Side-chain requirements of a minibinder against a Streptomyces DciA family protein

The binder covers a largely helical surface of its target, a DciA family protein from Streptomyces. Small and hydrophobic side chains make up much of this surface, interrupted by a glutamine and bordered by an arginine and a proline-rich loop near the end of the chain.

The target sequence, which may represent a single domain, is: MTMALSRPDWFDDLDAWWRTALGVEASSHLEPLGVDTEGRLHLRGITVAWAAQATVLSAALTARLNAALPPPAQITGIVVRPAPE

The starting design, a minibinder of 94 residues in four helices, is: MSLAERVARLARRANRALGLSEEEQEALLEYFLRRYDKYFRKFQKRLRKLLESGASDEEIQRRIIKYFRRLRRRVRRAMREGKEEKKKKKKKKK

Modelled complex:
């Protein structure tokens, strides 16, 4: 059974947390998809290189995103999904 | 397996070989987000060319390791510079 993704109240305001945490360039090349029932943020890299970057640095990325989220909002980790093709 | 899944798996293997501490990962991410346009673009082009040419898993993994090793060297240099600034702050306090 595929794990369901949801969009918490803070999710859709991407300028407030996503772009703030990552900056204009990275935020336009990584796409947040939703949060699973374990609290992990699922994201997709536009290219394989972006996916590799997010994969290797996923722990640091989690911490940086949590720093940008308003308390008590937080994620427990990152799941990097493959590109569509 | 998709190319993205292959690269993600090779990236996880590369990360294990790199042995990055949590502190190093944080520093690498910070550096990448501020200066990634130069070195990341080169990495992206090289990785795409390797995939298009049918490069082996070993070649792809080595290129990923090379990219992160270069990034780590730059961060280590920046940490030495930060240590120097901390020394100056100590002198000024006294």
């Amino acid at each position: 059974m595929t794990m369901a993704l949801s969009r918490p109240d803070w999710f859709d305001d991407l300028d407030a947390w996503w772009r703030t945490a990552l900056g204009v360039e990275a935020s336009s090349h990584l796409e947040p998809l939703g949060v699973d029932t374990e609290g992990r943020l699922h994201l997709r890299g536009i290219t394989v290189a972006w996916a590799a970057q997010a994969t290797v640095l996923s722990a640091a990325l989690t911490a940086r995103l949590n720093a940008a989220l308003p308390p008590p909002a937080q994620i427990t980790g990152i799941v990097v999904r493959p590109a569509p093709e | 397996m998709s190319l993205a899944e292959r690269v993600a798996r090779l990236a996880r293997r590369a990360n294990r070989a790199l042995g990055l501490s949590e502190e190093e990962q944080e520093a690498l991410l910070e550096y990448f987000l501020r200066r990634y346009d130069k070195y990341f673009r080169k990495f992206q082009k090289r990785l795409r060319k390797l995939l298009e040419s049918g490069a082996s898993d070993e070649e792809i993994q080595r290129r990923i390791i090379k990219y992160f090793r270069r990034l780590r060297r730059r961060v280590r240099r920046a940490m030495r510079e930060g240590k120097e600034e901390k020394k100056k702050k100590k002198k000024k306090k006294k």

All structures here are computed, and every gain or loss in binding expresses how a structure prediction model rates that candidate's interface, with nothing measured. Each candidate is made from, and compared with, the best design so far, called the incumbent. Changes always refer to binder residues.

The first candidate, V7A+Q25R+L33N+Y36L, is predicted to be neutral, so the starting design stays. In the second helix, binder N33 gives up the leucine's contacts with target L22 and R64 and hydrogen bonds to the target backbone at L22 and V24 to A26. Binder A7 nearly loses target V48, L36 loses target W50, and R25 keeps target L57. The new polar contacts may offset the lost packing.

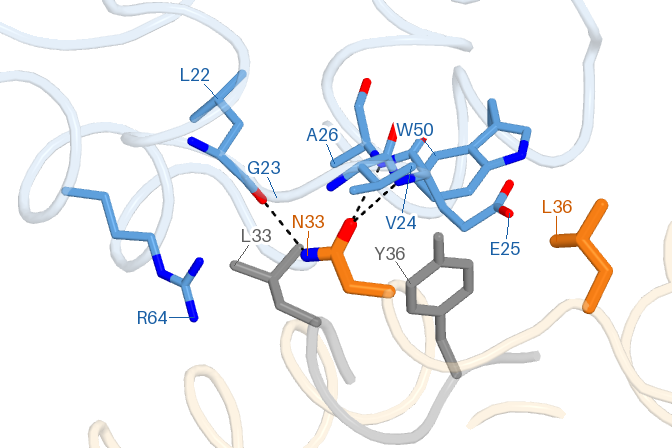
L33N and Y36L beside target L22 to A26, W50 and R64, with old side chains gray, new ones orange and target residues blue. Throughout, dashed lines are the polar contacts of just the one model drawn; the description keeps to bonds found in a majority of the models.

N15Q+L33F+L71Y is predicted to be tolerated, without displacing the incumbent. Binder Q15 adds a hydrogen bond to the backbone of target V56, and F33 extends the leucine's contacts to target A26. In the fourth helix, Y71 bonds to target Q53 while binder Y67 lets go of it, so one tyrosine simply seems to replace the other.

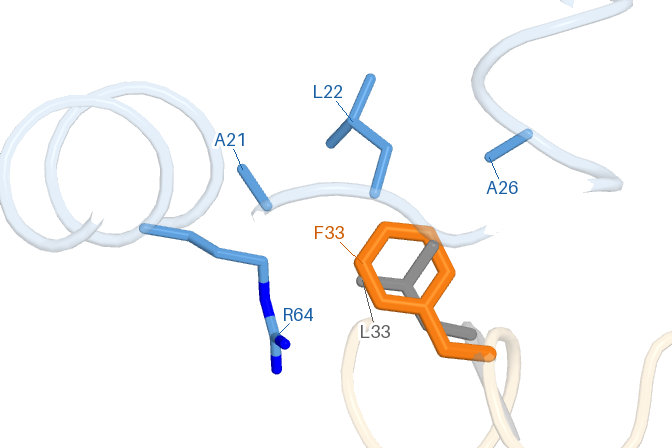
L33F with target A21, L22, A26 and R64.

With A11G+N15D+E30D+F43K, the modelled interface deteriorates sharply, and the binder can no longer be placed reliably. In the incumbent, A11 rests against target A52 and T55, N15 against target V56 and F43 against target A49, while E30 pairs with target R64. Putting charges beside nonpolar residues and a flexible glycine in the first helix could each be costly, but their effects cannot be separated.

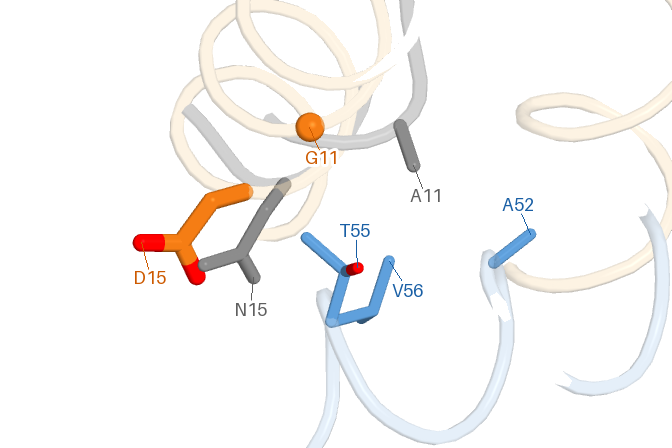
A11G and N15D, laid onto the incumbent's pose, near target A52, T55 and V56.

L20M+F68W is predicted to destabilize the complex greatly. Binder M20, in a loop, only grazes target V56, as the leucine does, and W68 meets the same target residues as the phenylalanine: Q53, V56 and L57. Elsewhere, binder Q25, Q44 and L47 lose their packing against target L57, T47 and V48, respectively. The larger indole may prop the surfaces apart.

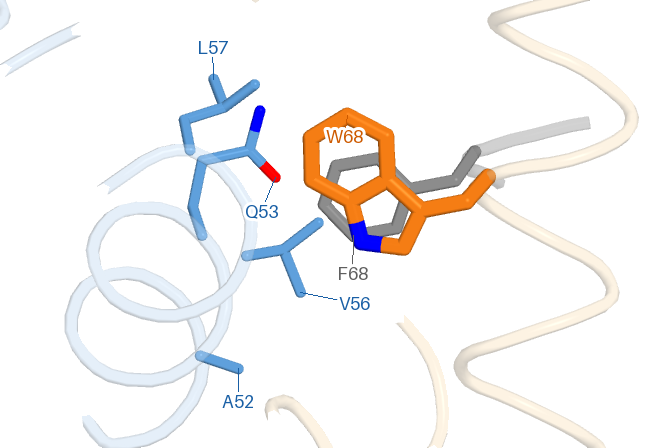
F68W among target A52, Q53, V56 and L57.

For L3Q+Q25N+E26Q+F32N, the prediction is essentially unchanged, and the incumbent stands. Binder N25 gains hydrogen bonds to the backbone of target V56 and A60, while Q26 remains against target A60 and Q3 stays marginal. N32 trades aromatic packing with target W50 and Q53 for a hydrogen bond to Q53, which binder Y67 releases. A ring at binder position 32 thus appears dispensable.

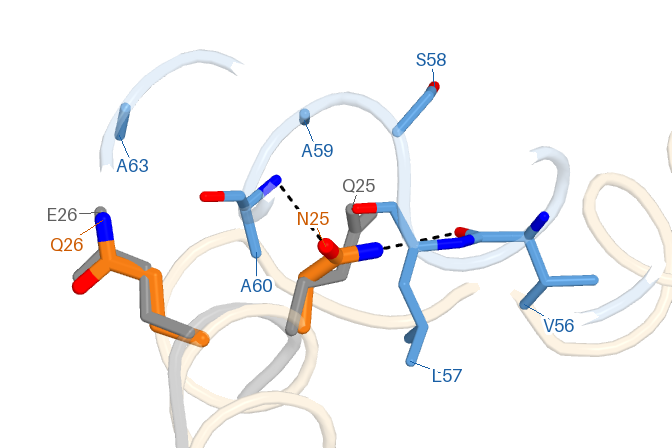
Q25N and E26Q along target V56 to A60.

S2T+A4P+E30D+Y36A is predicted to be neutral and is set aside. At the binder's amino terminus, T2 remains peripheral and P4 keeps target P82 but loses A83. The shorter D30 preserves the salt bridge to target R64. Binder A36 gives up most of the tyrosine's contact with target E25 and W50, suggesting that this loop position contributes little.

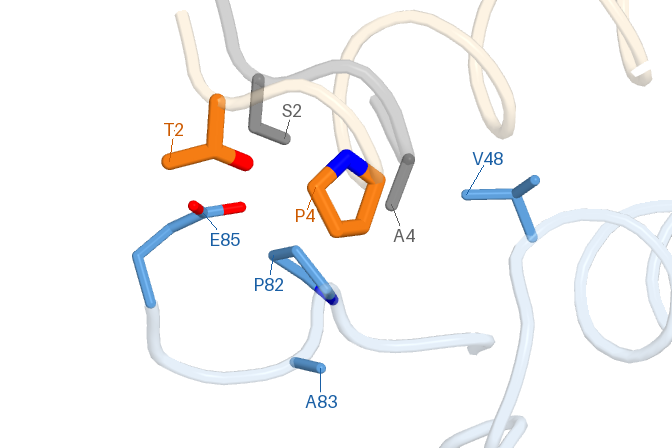
A4P and S2T near target V48, P82, A83 and E85.

Q25H+F32V is predicted to be advantageous and becomes the incumbent. Binder H25 retains contact with target L57 and adds a hydrogen bond to the backbone of target V56. V32 lies against target Q53 and L57, whereas the phenylalanine meets W50 and Q53. Although binder L28, L51 and Y67 lose some packing, the smaller residue may let the second helix fit more comfortably; neither change is tested alone.

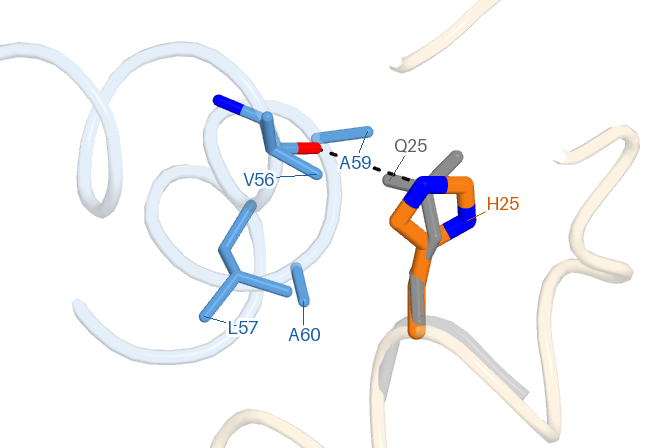
Q25H beside target V56, L57, A59 and A60.

A11L+E26M+F68W is predicted to be severely deleterious. The binder shifts: L11 moves from the alanine's site at target A52 and T55 to A52, Q53 and V56, and W68 retains only a glancing contact with target Q53. M26 spreads across target L57, A60, L61 and R64, but binder A4, V7 and N15 lose target P82, V48 and V56, respectively. Excess bulk at binder positions 11 and 68 is a plausible cause.

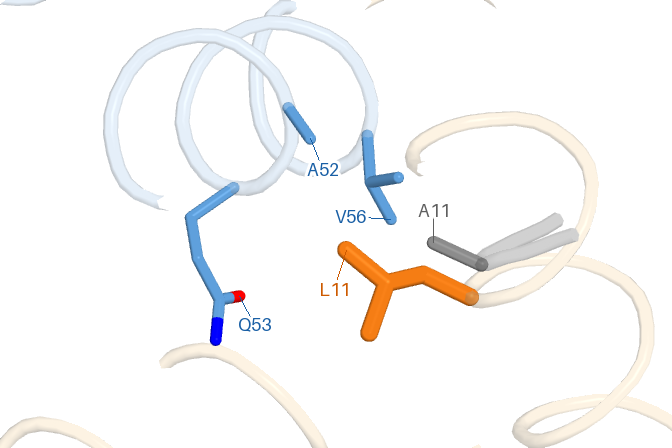
A11L with target A52, Q53 and V56, the earlier binder laid onto the new pose.

L29F+E30K+Y36M is predicted to be highly damaging. Binder F29 keeps the leucine's contacts with target L57, A60, L61 and R64 and adds L22, while M36 loses target W50. K30 replaces the salt bridge to target R64 with a like charge, and binder E26 takes over the pairing. Crowding by the ring or the charge reversal could be responsible, since earlier candidates tolerate trimming binder position 36.

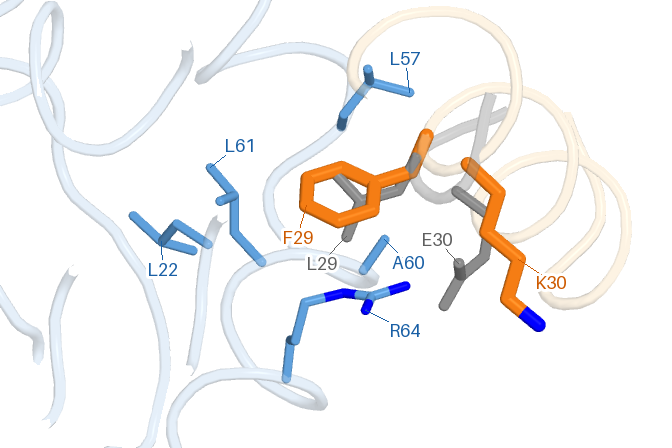
L29F and E30K facing target L22, L57, A60, L61 and R64.

The modelled interface deteriorates greatly with V32A+L47K. Binder A32 is too short to do more than brush target Q53 and L57. In the third helix, K47 retains the leucine's contact with target V48 but loses A49, and brings a charge to a nonpolar patch. Both changes plausibly weaken hydrophobic packing.

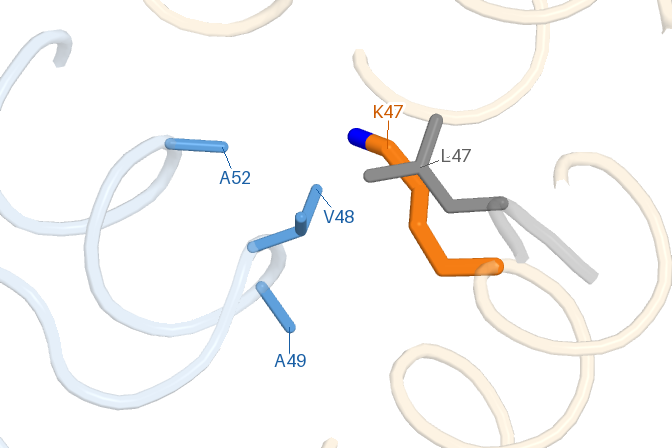
L47K beside target V48, A49 and A52.

A11T+L28M+F40I is predicted to stabilize the complex, and all three changes are carried forward. Binder T11 keeps target A52 and T55, and I40 keeps target A49, W50 and Q53. The longer M28 reaches target L57, which the incumbent's leucine scarcely meets, although binder F68 loses that contact. Binder Q44 also gains hydrogen bonds to the backbone of target V48 and A49, perhaps because the smaller I40 lets the third helix settle closer.

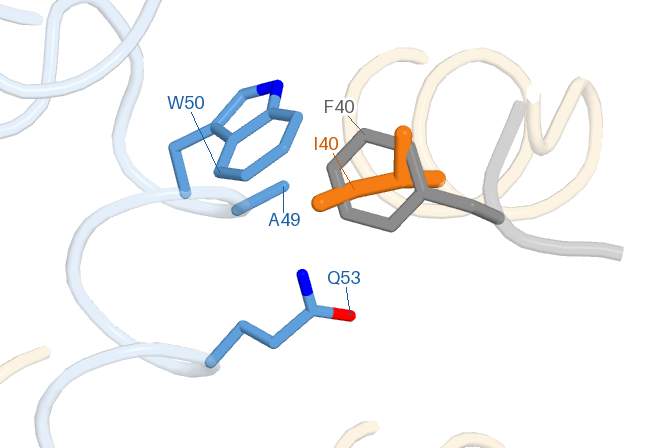
F40I against target A49, W50 and Q53.

With A4P+N15K+L20F+H25Q, the modelled interface improves, and this candidate takes over. Binder K15 keeps target V56 and adds hydrogen bonds to target S58 and the backbone of T55. F20 makes firm contact with target V56, and P4 moves from target P82 to V48, A83 and E85. The restored Q25 exchanges the histidine's bond to the target V56 backbone for bonds to the backbone of S58 and A59. The starting glutamine lacks these, so its new role probably depends on the surrounding changes.

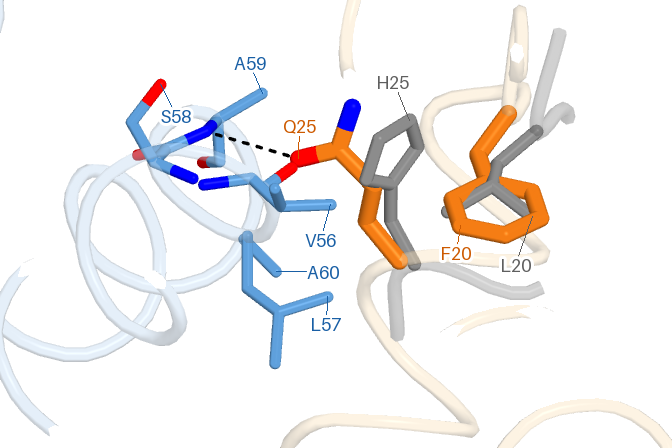
H25Q and L20F along target V56 to A60.

E5N+R12H+L29Q+L33I is predicted to be profoundly destabilizing, leaving no dependable binding arrangement. In the incumbent, E5 meets target P82, R12 grazes target T55, and L33 contacts target L22 and R64. Binder L29 sits among target L57, A60, L61 and R64, and a polar amide in this mostly hydrophobic site is the likeliest liability, though it is not isolated.

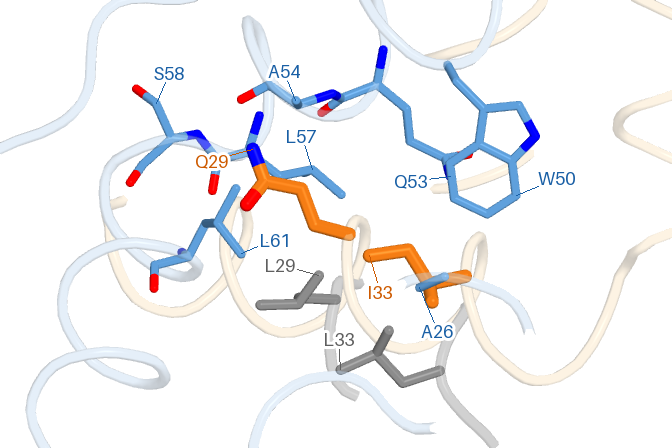
L33I and L29Q, laid onto the incumbent's pose, near target A26, W50, Q53, L57 and L61.

D37G+Y67H is predicted to be tolerated but is not retained. Binder H67 preserves the tyrosine's hydrogen bond to target Q53, as either polar ring can. G37 comes just within reach of target E25, where the aspartate has no lasting contact. The hydrogen bond appears to matter more than the ring that supplies it.

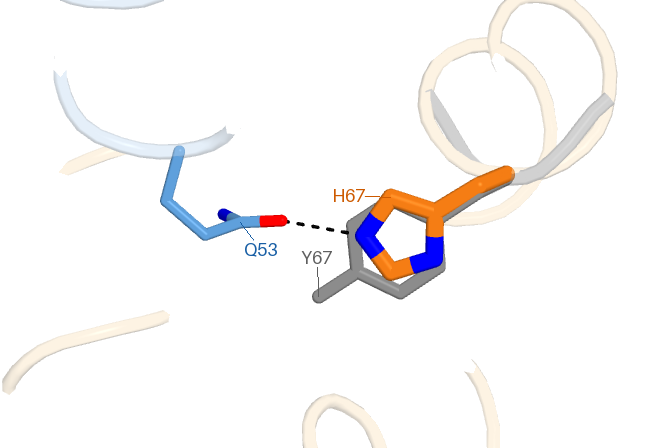
Y67H next to target Q53.

K15R+Q25R+L47S+Y67D is predicted to be deleterious. Binder R15 preserves the lysine's hydrogen bonds, but R25 loses those to the backbone of target S58 and A59. S47 no longer reaches target V48, and D67 loses target Q53. These losses seem a likelier explanation than the conservative change at binder position 15.

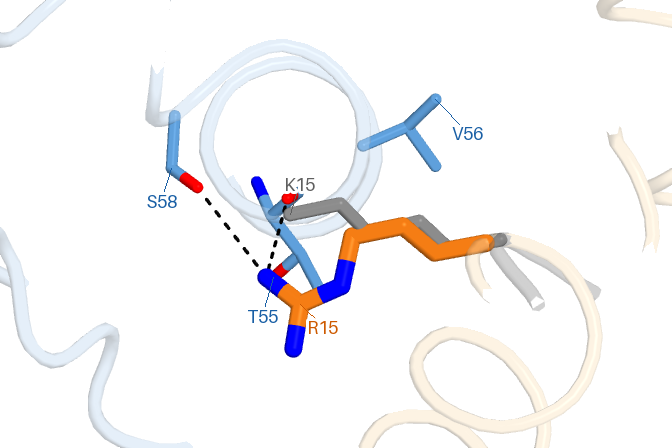
K15R with target T55, V56 and S58.

R46E+S53E+M79A leaves the predicted interface about as good as before, and the incumbent remains. These binder positions, in the third and fourth helices, have no persistent contact with the target before or after, which probably explains why even a charge reversal is accepted.

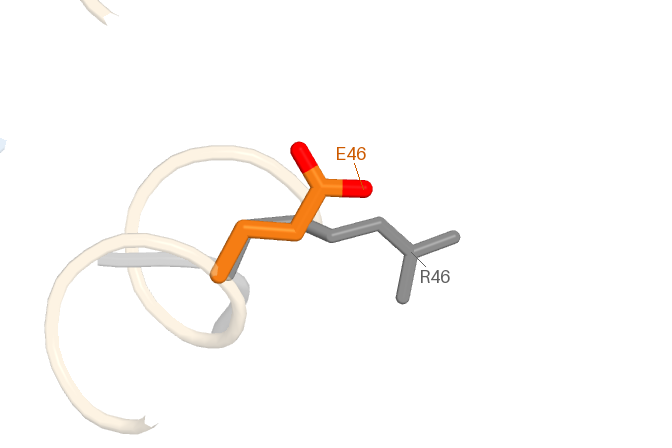
R46E, with no target residue close enough to draw.

K15L+R48H is predicted to be damaging. Binder L15 still contacts target V56 but cannot form the lysine's hydrogen bonds to target T55 and S58, and binder E22 loses target A59. H48 forfeits only a faint contact with target E85, so the missing polar tip at binder position 15 is the more probable cause.

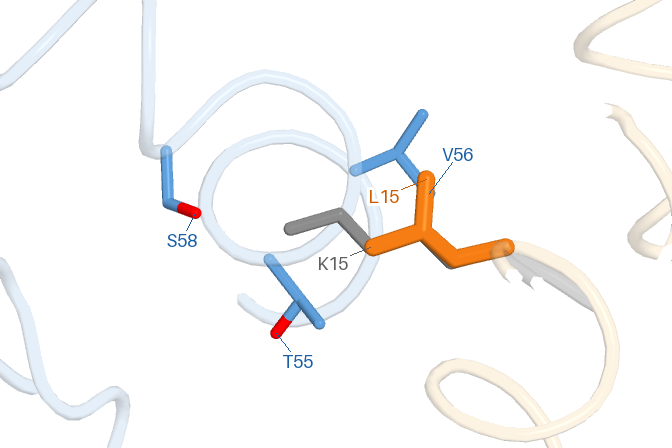
K15L beside target T55, V56 and S58.

E52D+K90R is predicted to be neutral and is not adopted. Both changes conserve charge, and neither binder position engages the target steadily with its old or new side chain.

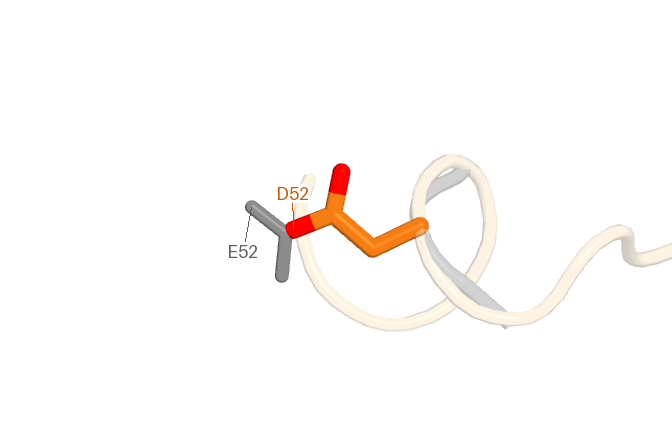
E52D, with no target residue near enough to show.

The best design overall is the one produced by A4P+N15K+L20F+H25Q. Because position 25 returns to glutamine, it differs from the start by A4P+A11T+N15K+L20F+L28M+F32V+F40I. Its interface is modelled with confidence and is predicted to be far better than that of the starting design.

Its sequence is: MSLPERVARLTRRAKRALGFSEEEQEAMLEYVLRRYDKYIRKFQKRLRKLLESGASDEEIQRRIIKYFRRLRRRVRRAMREGKEEKKKKKKKKK

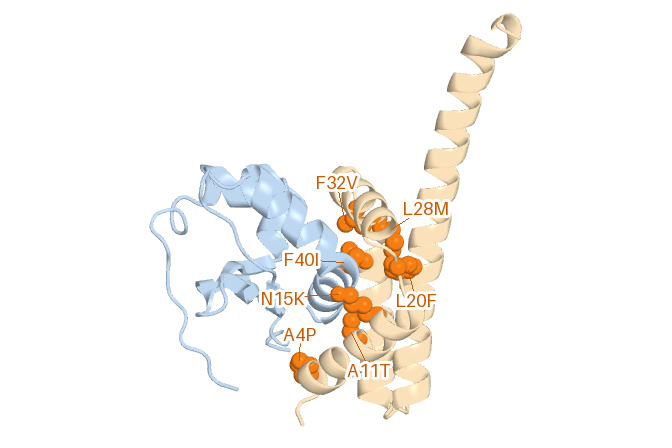
The whole final complex, with the target pale blue, the binder pale orange and side chains that differ from the start as orange spheres.

The predictions favor a binder that covers the target from V48 to R64 with closely fitted hydrophobic side chains, although changes made in groups leave individual contributions uncertain. On the binder, this means leucine at 29 against target L57 and L61, methionine at 28 beside target L57, and phenylalanine at 20 and 68 around target V56. Valine at 32 and isoleucine at 40 suit the surface around target Q53, leucine at 47 covers target V48, and a small residue such as threonine at 11 fits against target A52 and T55.

Hydrogen bonds and a salt bridge complete the favored interface. They come from a long donor such as lysine at binder position 15 for target T55 and S58, glutamines at 25 and 44 for the target backbone, tyrosine or histidine at 67 for target Q53, and an acid at 30 for target R64. Binder positions 33 and 36 accept varied side chains, as the tested positions away from the interface appear to do.

The predictions argue against tryptophan at binder position 68, glycine or leucine at 11, aspartate or leucine at 15, phenylalanine or glutamine at 29, lysine at 30 or 43, alanine at 32, and polar or charged residues at 47. On this target, a side chain of fitting size with well-placed hydrogen bonds is predicted to serve better than one that merely touches more of the surface.